The target is a bacterial damage-inducible protein: MRYPSGNDGSDTSDGQGRVSAQVEEDEITGRIATLLIANGATVAVAETSAGGMISGALLGVPGASAWFGGGVIPYTAKVREAWLGLGADAFGHDGAVSATAAVRLAKAVRAVSGTTWGLAETGIAGPQSGRRSSKPAGLAFVAVAGPTSTPIVIEVRTGLDGRRENQEAFTSASLRAFLKVLESVPGQ

The starting design is a 63-residue minibinder: MVKDADAKRLPNGKYEVRVRFVDPDGAEVTKTVTVKPAEDDLPAVRIPSADFDHIFVVVDIKR

The two are predicted to dock like this:
Amino acid sequence: MRYPSGNDGSDTSDGQGRVSAQVEEDEITGRIATLLIANGATVAVAETSAGGMISGALLGVPGASAWFGGGVIPYTAKVREAWLGLGADAFGHDGAVSATAAVRLAKAVRAVSGTTWGLAETGIAGPQSGRRSSKPAGLAFVAVAGPTSTPIVIEVRTGLDGRRENQEAFTSASLRAFLKVLESVPGQ
Amino acid sequence: MVKDADAKRLPNGKYEVRVRFVDPDGAEVTKTVTVKPAEDDLPAVRIPSADFDHIFVVVDIKR
């Protein structure tokens, strides 16, 4: 059999893990959508190394046009300034992959989009190519900015060098962080 | 999770950050710390979480 239809994964050893991760992601994004709809709230996303996977996961929920304001991948300094108004000094001493940068991305995308929430990811998916940087592949910061609470930042450290694996981890962490923020804020 | 936070600017680039949050046991806690971020960085305070190993509250300074 060239390719099976079953979900038991007998011809691909990681098929069960991939199905389980997709079910978890669908549960998380479905819950996010429910909470946003219930509160009349909206979200916009700024991504870097996640490459649009966060926005893609959110848009996978039918009816997302009621609450998804948009997503951007402002990957270079020039584009970040042009799209989000974040100039060279916006990220402080720690640079683009930092808690400060994540917060400023989240607040900027929220402000430009006019949404209730801003969600941002900035990280290093790798691989680590023997760079002199002190920041490893698998490091990311995820920030959630809202109307009435102080931004929260999650630091992600996967310990992995695989680019796609890190992109998936950054996406999962972003969605989980956003869900936890939504669950903790009654009425917003 | 975080209920609120604020920062008071102090001399010499320091900030007194106060964070009110729900800890992993469900108790509401207030944590006050003094931090000195590098120039142009935002003040940040680590808080405990059941869901994330490294979670920070970052106080954005109004323009």
């Amino acid at each position: 059999m060239r390719y099976p239809s079953g979900n038991d994964g007998s011809d691909t050893s990681d098929g069960q893990g991939r199905v389980s991760a997709q079910v978890e992601e669908d549960e998380i994004t479905g819950r996010i959508a429910t909470l946003l709809i219930a509160n009349g709230a909206t979200v916009a996303v700024a991504e870097t190394s996640a490459g649009g996977m966060i926005s893609g996961a959110l848009l996978g929920v039918p009816g997302a046009s009621a609450w998804f304001g948009g997503g951007v991948i402002p990957y270079t300094a020039k584009v970040r300034e042009a799209w989000l108004g974040l100039g060279a000094d916006a990220f402080g001493h720690d640079g683009a992959v930092s808690a400060t940068a994540a917060v400023r991305l989240a607040k900027a995308v929220r402000a430009v989009s006019g949404t209730t929430w801003g969600l941002a990811e900035t990280g290093i998916a790798g691989p680590q190519s023997g760079r002199r940087s002190s920041k490893p592949a698998g490091l990311a910061f995820v920030a959630v900015a809202g109307p009435t609470s102080t931004p929260i930042v999650i630091e992600v450290r996967t310990g992995l060098d695989g680019r796609r694996e890190n992109q998936e981890a950054f996406t999962s962490a972003s969605l989980r962080a956003f869900l936890k923020v939504l669950e903790s804020v009654p009425g917003q | 999770m975080v209920k609120d936070a604020d920062a008071k600017r102090l001399p010499n680039g320091k900030y007194e950050v106060r964070v009110r949050f729900v800890d992993p046991d469900g108790a509401e806690v207030t944590k006050t710390v003094t931090v000195k971020p590098a120039e142009d960085d935002l003040p940040a305070v680590r808080i405990p979480s059941a869901d994330f190993d490294h979670i920070f509250v970052v106080v954005d300074i109004k323009r």

All structures and effects described here are computed, and none comes from a binding measurement.

The site centres on the target's strand I152 to E155, which pairs with the binder's fifth strand. Nearby, target helices carry T100, V103, R104 and K107, as well as R176, A177 and K180, and a target loop presents H93. Throughout, residues numbered up to 63 belong to the binder, and higher numbers belong to the target. Each candidate is compared with the parent sequence, meaning the best design so far.

## Candidate 1: D51E+D60V

Is D51E+D60V predicted to bind better or worse than the parent sequence? Worse; predicted binding drops.

In the parent, loop residues D51 and D60 form salt bridges with the target's K180 and K107, respectively. Glutamate keeps the charge on a longer side chain, while valine removes it. Losing the K107 bridge is a plausible cause, but the candidate has no reliable pose in which to check this. Neither edit is kept.

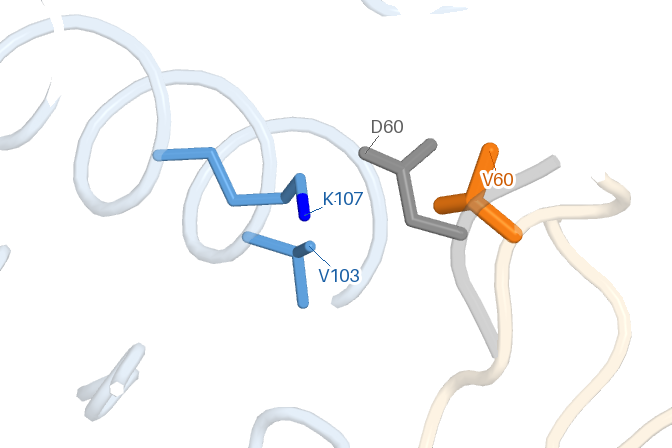
D60V overlaid on the parent's pose, with the old side chain gray, the new one orange, and target residues V103 and K107 blue. These views use one predicted model apiece and draw its polar contacts as dashes; the text goes by what most predictions agree on, which may be fewer bonds.

## Candidate 2: M1F+F56W+V57I

Does M1F+F56W+V57I hold the target more firmly in the prediction? No, about as firmly as the parent sequence.

F1 keeps methionine's packing against the target's I152, K180 and S184 and also reaches V181. W56 adds a hydrogen bond to E155, and I57 rests against T150 as valine does. However, the backbone hydrogen bonds from A5 to T150 and from V58 to P151 disappear. Gains and losses may cancel, and the parent stays.

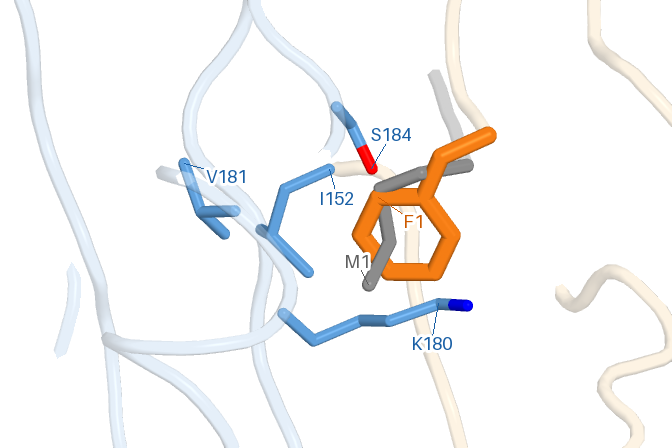
M1F with target residues I152, K180, V181 and S184.

## Candidate 3: F52T+V58L

True or false: F52T+V58L is expected to outperform the parent sequence. False; it is expected to do far worse.

The parent's F52 reaches from a loop to lie against the target's I154, R176, A177 and K180, while strand residue V58 meets V103 and V153. Threonine offers much less nonpolar surface than phenylalanine, and leucine may crowd the space valine occupies. With no dependable pose, either could be responsible. Both are dropped.

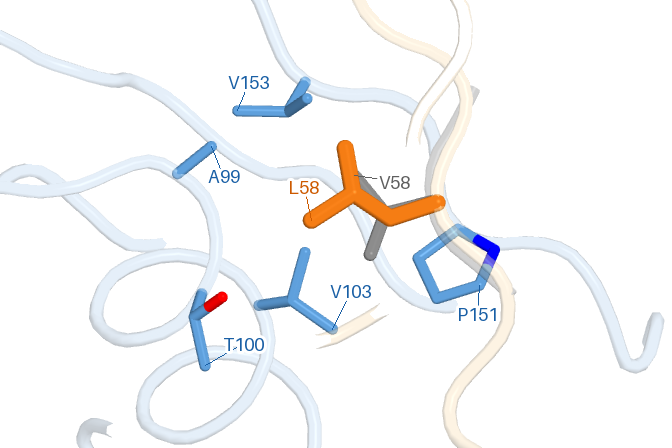
V58L with target residues V103, P151 and V153.

## Candidate 4: D40E+V59L

Does D40E+V59L disrupt the modelled association with the target? Yes, severely.

Both edits are conservative changes in loops. In the parent, D40 only grazes the target's G92, T100 and R104, and V59 hardly reaches T150. The candidate cannot be placed with confidence, and these light contacts do not explain so large a loss. The parent sequence stands.

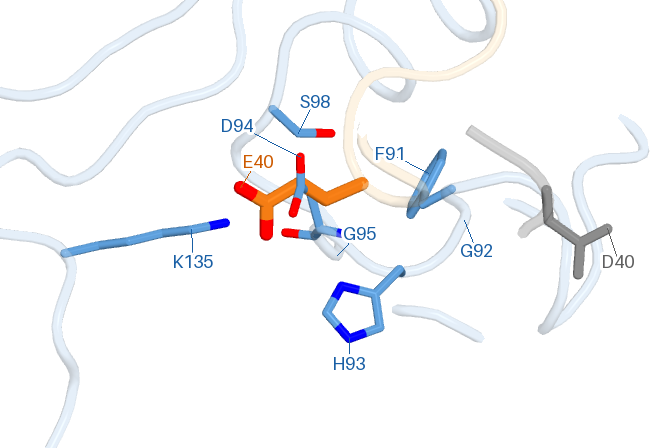
D40E overlaid on the parent's pose, near target residues G92, H93 and D94.

## Candidate 5: F56Y+V57A

Would F56Y+V57A be a better or worse choice for predicted binding? Better; computed binding improves.

Y56 keeps the backbone pairing with the target's V153 and adds a hydrogen bond to E155, whose carboxylate suits a tyrosine hydroxyl. Next along the strand, A57 gives up valine's packing and only brushes T150 and P151. The new bond may help, but W56 also bonds to E155 in candidate 2 without a net gain, so neither edit earns sole credit. Both enter the parent sequence.

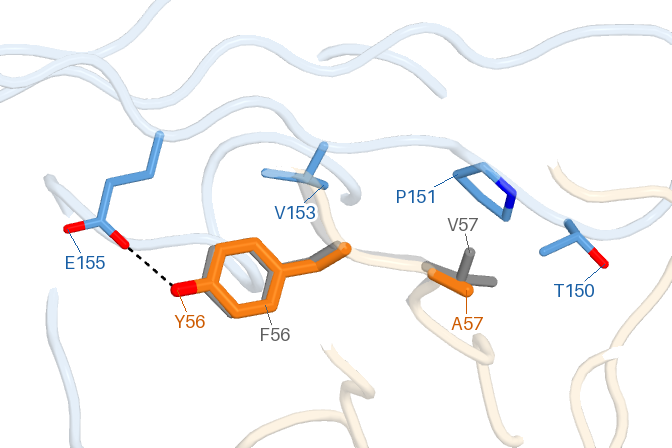
F56Y+V57A with target residues T150, P151, V153 and E155.

## Candidate 6: E39S+V58A+R63Y

Should we expect a firmer hold on the target from E39S+V58A+R63Y? No, the predicted hold is far weaker.

In the parent, E39 bonds to the target's H93 backbone to backbone, and R63 makes no lasting contact. V58 pairs with P151 and covers the nonpolar V103 and V153, which alanine is probably too small to do. That remains an inference, since the edits come together and the pose is uncertain. None is kept.

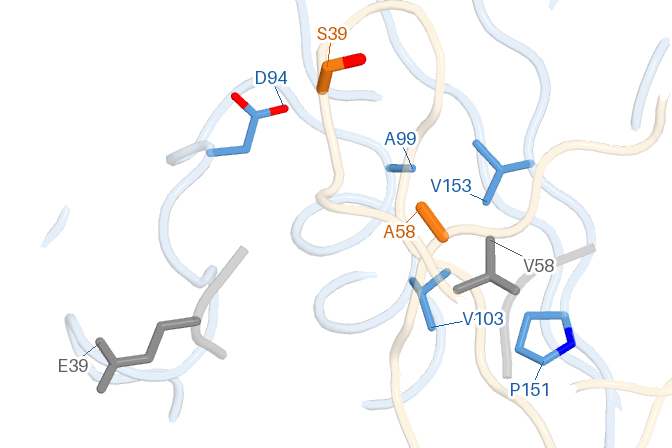
E39S+V58A overlaid on the parent's pose, with target residues D94, V103, P151 and V153.

## Candidate 7: A5S+D40H+H54P

True or false: A5S+D40H+H54P beats the parent sequence in computed binding. True, by a wide margin.

On the first strand, S5 still packs against the target's T150 and hydrogen-bonds to it. H40, replacing an aspartate that makes little contact, lies against D89 and forms a backbone hydrogen bond to R104. P54 retains histidine's packing and backbone bond with E155.

Removing a negative charge near D89 may help, and proline may stiffen the loop leading into the fifth strand, though the contributions cannot be separated. The gain comes despite lost packing of V2 against I152 and of D60 against K107. All three edits join the parent sequence.

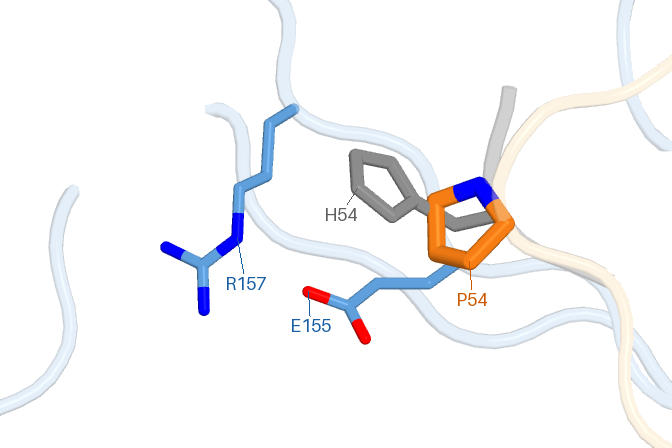
H54P with target residues E155 and R157.

## Candidate 8: H40Y+F52P

Is H40Y+F52P predicted to disturb the association? Yes, the modelled association weakens.

Y40 reproduces histidine's contacts with the target's D89 and R104. P52, however, loses the aromatic ring's hold on I154, R176, A177 and K180. This looks like the main cost, and new packing of the binder's D53 against I154 apparently fails to repay it. The edits are set aside.

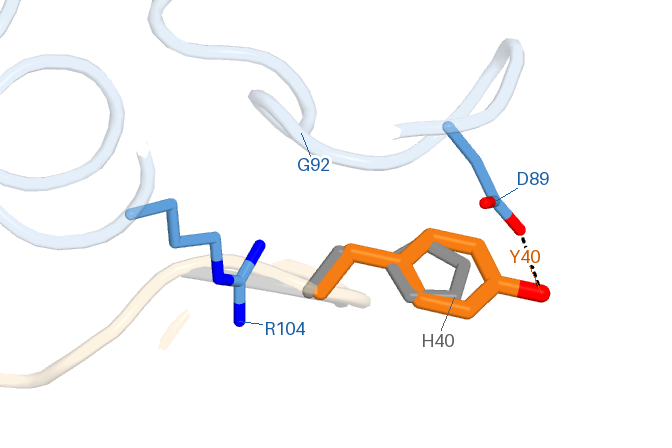
H40Y with target residues D89, G92 and R104.

## Candidate 9: M1E+I55W

Does predicted binding rise or fall with M1E+I55W? It falls sharply.

The parent's strand residues M1 and I55 both lean on the target's I152, with M1 also meeting K180 and I55 meeting I154. Glutamate would bring charge to this largely nonpolar patch, and tryptophan may be too bulky for it. No trustworthy pose emerges to test either idea, and the parent is unchanged.

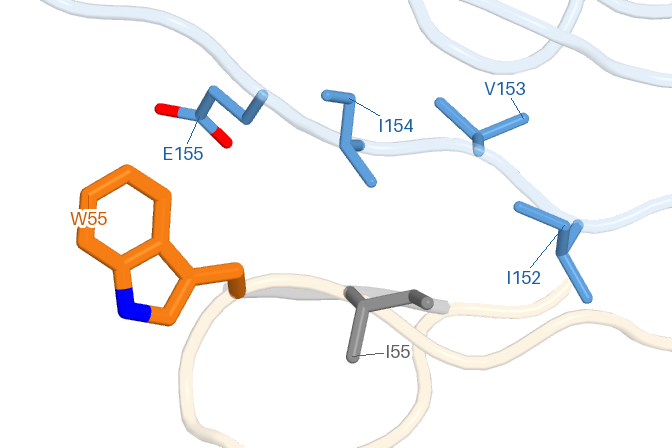
I55W overlaid on the parent's pose, beside target residues I152 to E155.

## Candidate 10: P43V+F52G+P54K

Does P43V+F52G+P54K leave the target more firmly bound in the model? No, it is predicted to be less firmly bound.

Loop position 43 has no stable target contact before or after. K54 gains a salt bridge with the target's E155 but sits near the positive R157. G52 loses all of phenylalanine's packing. Elsewhere, V2 and E39 gain contacts, while H40 lets go of D89 and R104 and D41 loses its bond to H93. The losses seem to outweigh the gains, and no edit is retained.

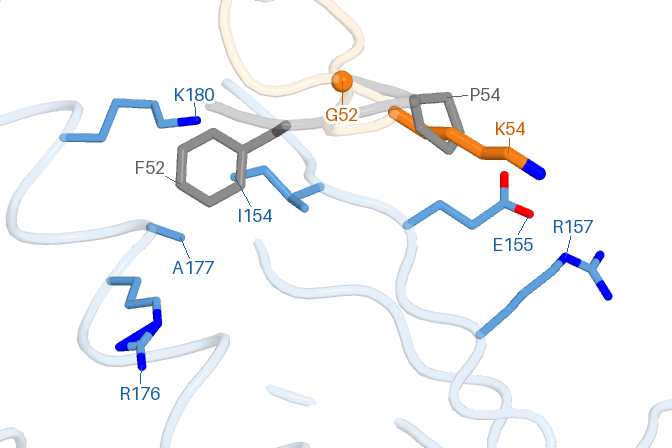
F52G+P54K with target residues I154, E155, R157, R176, A177 and K180.

## Candidate 11: S5D+Y56E

True or false: S5D+Y56E surpasses the parent sequence in predicted binding. False; it falls far short.

The parent's S5 and Y56 hydrogen-bond to the target's T150 and E155, respectively. Each edit exchanges a hydroxyl-bearing side chain for an acidic one, and E56 could repel E155. The candidate's placement is too uncertain to confirm this. Neither edit goes forward.

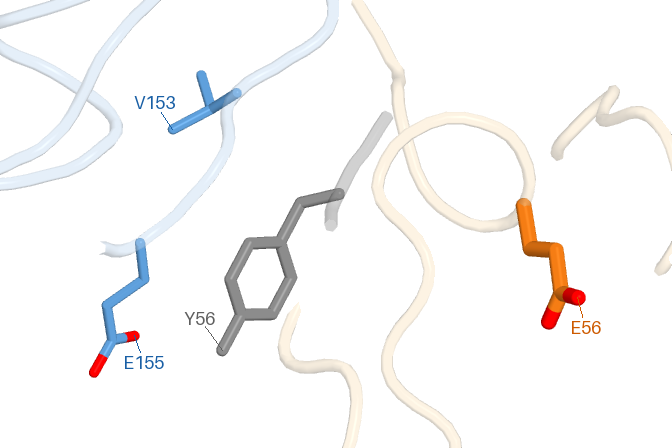
Y56E overlaid on the parent's pose, with target residues V153 and E155.

## Candidate 12: P54K+I55E

Does P54K+I55E interfere with the computed association? Yes, greatly.

In the parent, P54 sits against the target's E155, and I55 against I152 and I154. This candidate has no convincing pose, whereas candidate 10, also carrying K54, has one. Suspicion therefore leans toward E55, which would press a charge against two isoleucines. Both edits are discarded.

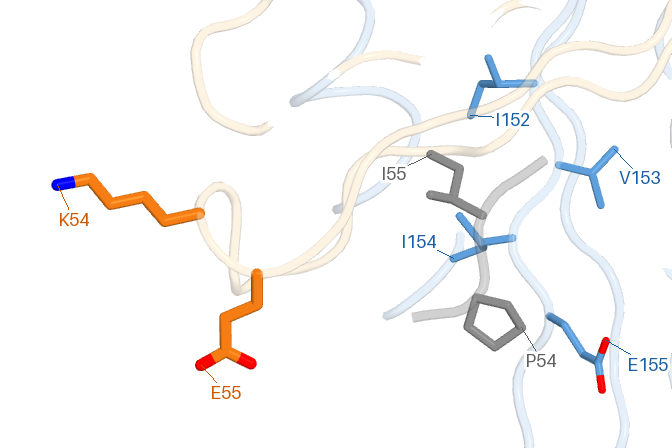
P54K+I55E overlaid on the parent's pose, beside target residues I152 to E155.

## Candidate 13: D41E+L42I

Is D41E+L42I expected to bind better or worse than the parent sequence? Far worse, according to the prediction.

E41 loses aspartate's packing against the target's G92 and H93 and its bond to the H93 backbone, yet stays near the negative D94. I42 still touches V103 but loses leucine's packing against T100 and R104, along with the backbone bond to T100. Length and branching appear to matter in this loop even when chemical class is preserved. The parent remains.

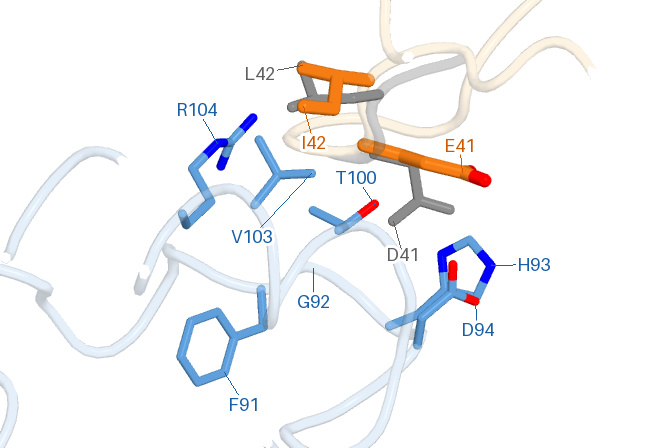
D41E+L42I with target residues G92, H93, D94, T100, V103 and R104.

## Candidate 14: D4L+H40N

Would D4L+H40N tighten the modelled grip on the target? No, the modelled grip is much looser.

The parent's strand residue D4 merely skims the target's T150, while H40 engages D89 and R104. Histidine and tyrosine both make those contacts, so asparagine may lack a useful ring. Without a reliable pose, an effect of L4 cannot be excluded. Neither edit is adopted.

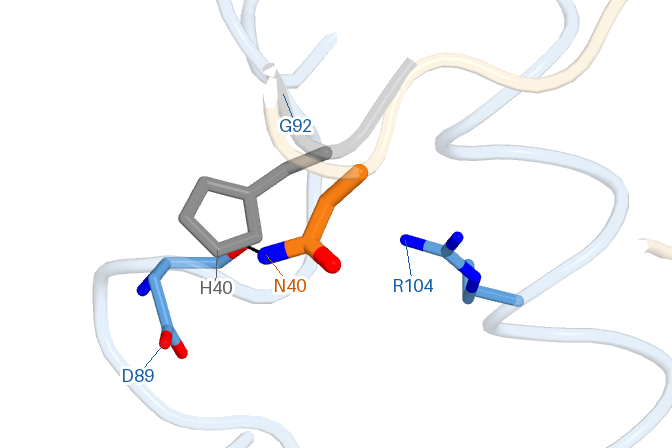
H40N with target residues D89, G92 and R104.

## Candidate 15: L42T+F52L+I55A

True or false: L42T+F52L+I55A is predicted to outdo the parent sequence. False; it is predicted to do much worse.

Each edit shrinks a nonpolar side chain at the interface: L42 by the target's V103, F52 by I154 and A177, and I55 by I152 and I154. Reduced packing is a likely cause, although no clear pose is found and no edit is isolated. The parent sequence is retained.

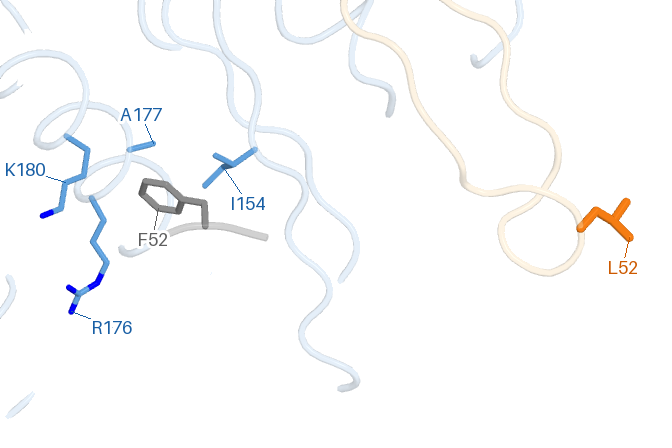
F52L overlaid on the parent's pose, with target residues I154, R176, A177 and K180.

## What the predictions favor

The best design overall is candidate 7, which carries A5S+D40H+H54P+F56Y+V57A and is predicted to bind far better than the starting design.

Its sequence is: MVKDSDAKRLPNGKYEVRVRFVDPDGAEVTKTVTVKPAEHDLPAVRIPSADFDPIYAVVDIKR

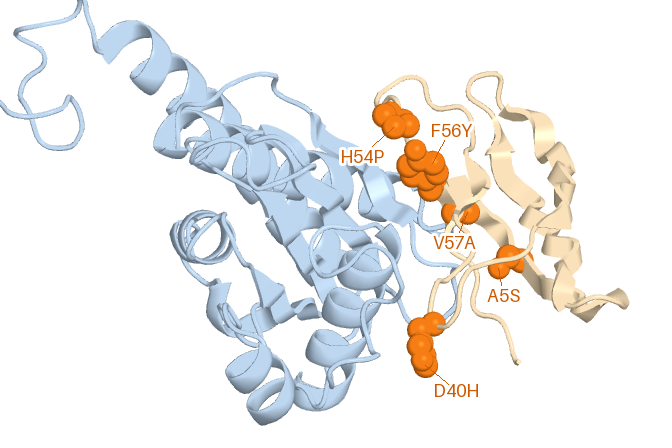
The final complex, with the target pale blue, the binder pale orange, and side chains that differ from the start as orange spheres.

The final interface is modelled with confidence. It rests on backbone pairing from binder positions 54, 56 and 58 to the target's E155, V153 and P151. Around this, the predictions favor well-fitted nonpolar side chains: M1 and I55 against I152, V58 against V103 and V153, L42 against T100, V103 and R104, and aromatic F52 between I154 and the helix bearing K180.

At the polar margins, they favor a small residue at 5 that bonds to the target's T150, histidine at 40 beside D89, a short aspartate at 41 reaching H93, and tyrosine at 56 bonding to E155, with D51 keeping its bridge to K180. Proline fits at 54 and alanine suffices at 57. Because every candidate combines edits, these individual preferences are inferred.

The predictions argue against shrinking the nonpolar anchors, placing acidic side chains against the target's I152, I154 or E155, and assuming that conservative swaps in the binder's loop at 40 to 42 are harmless.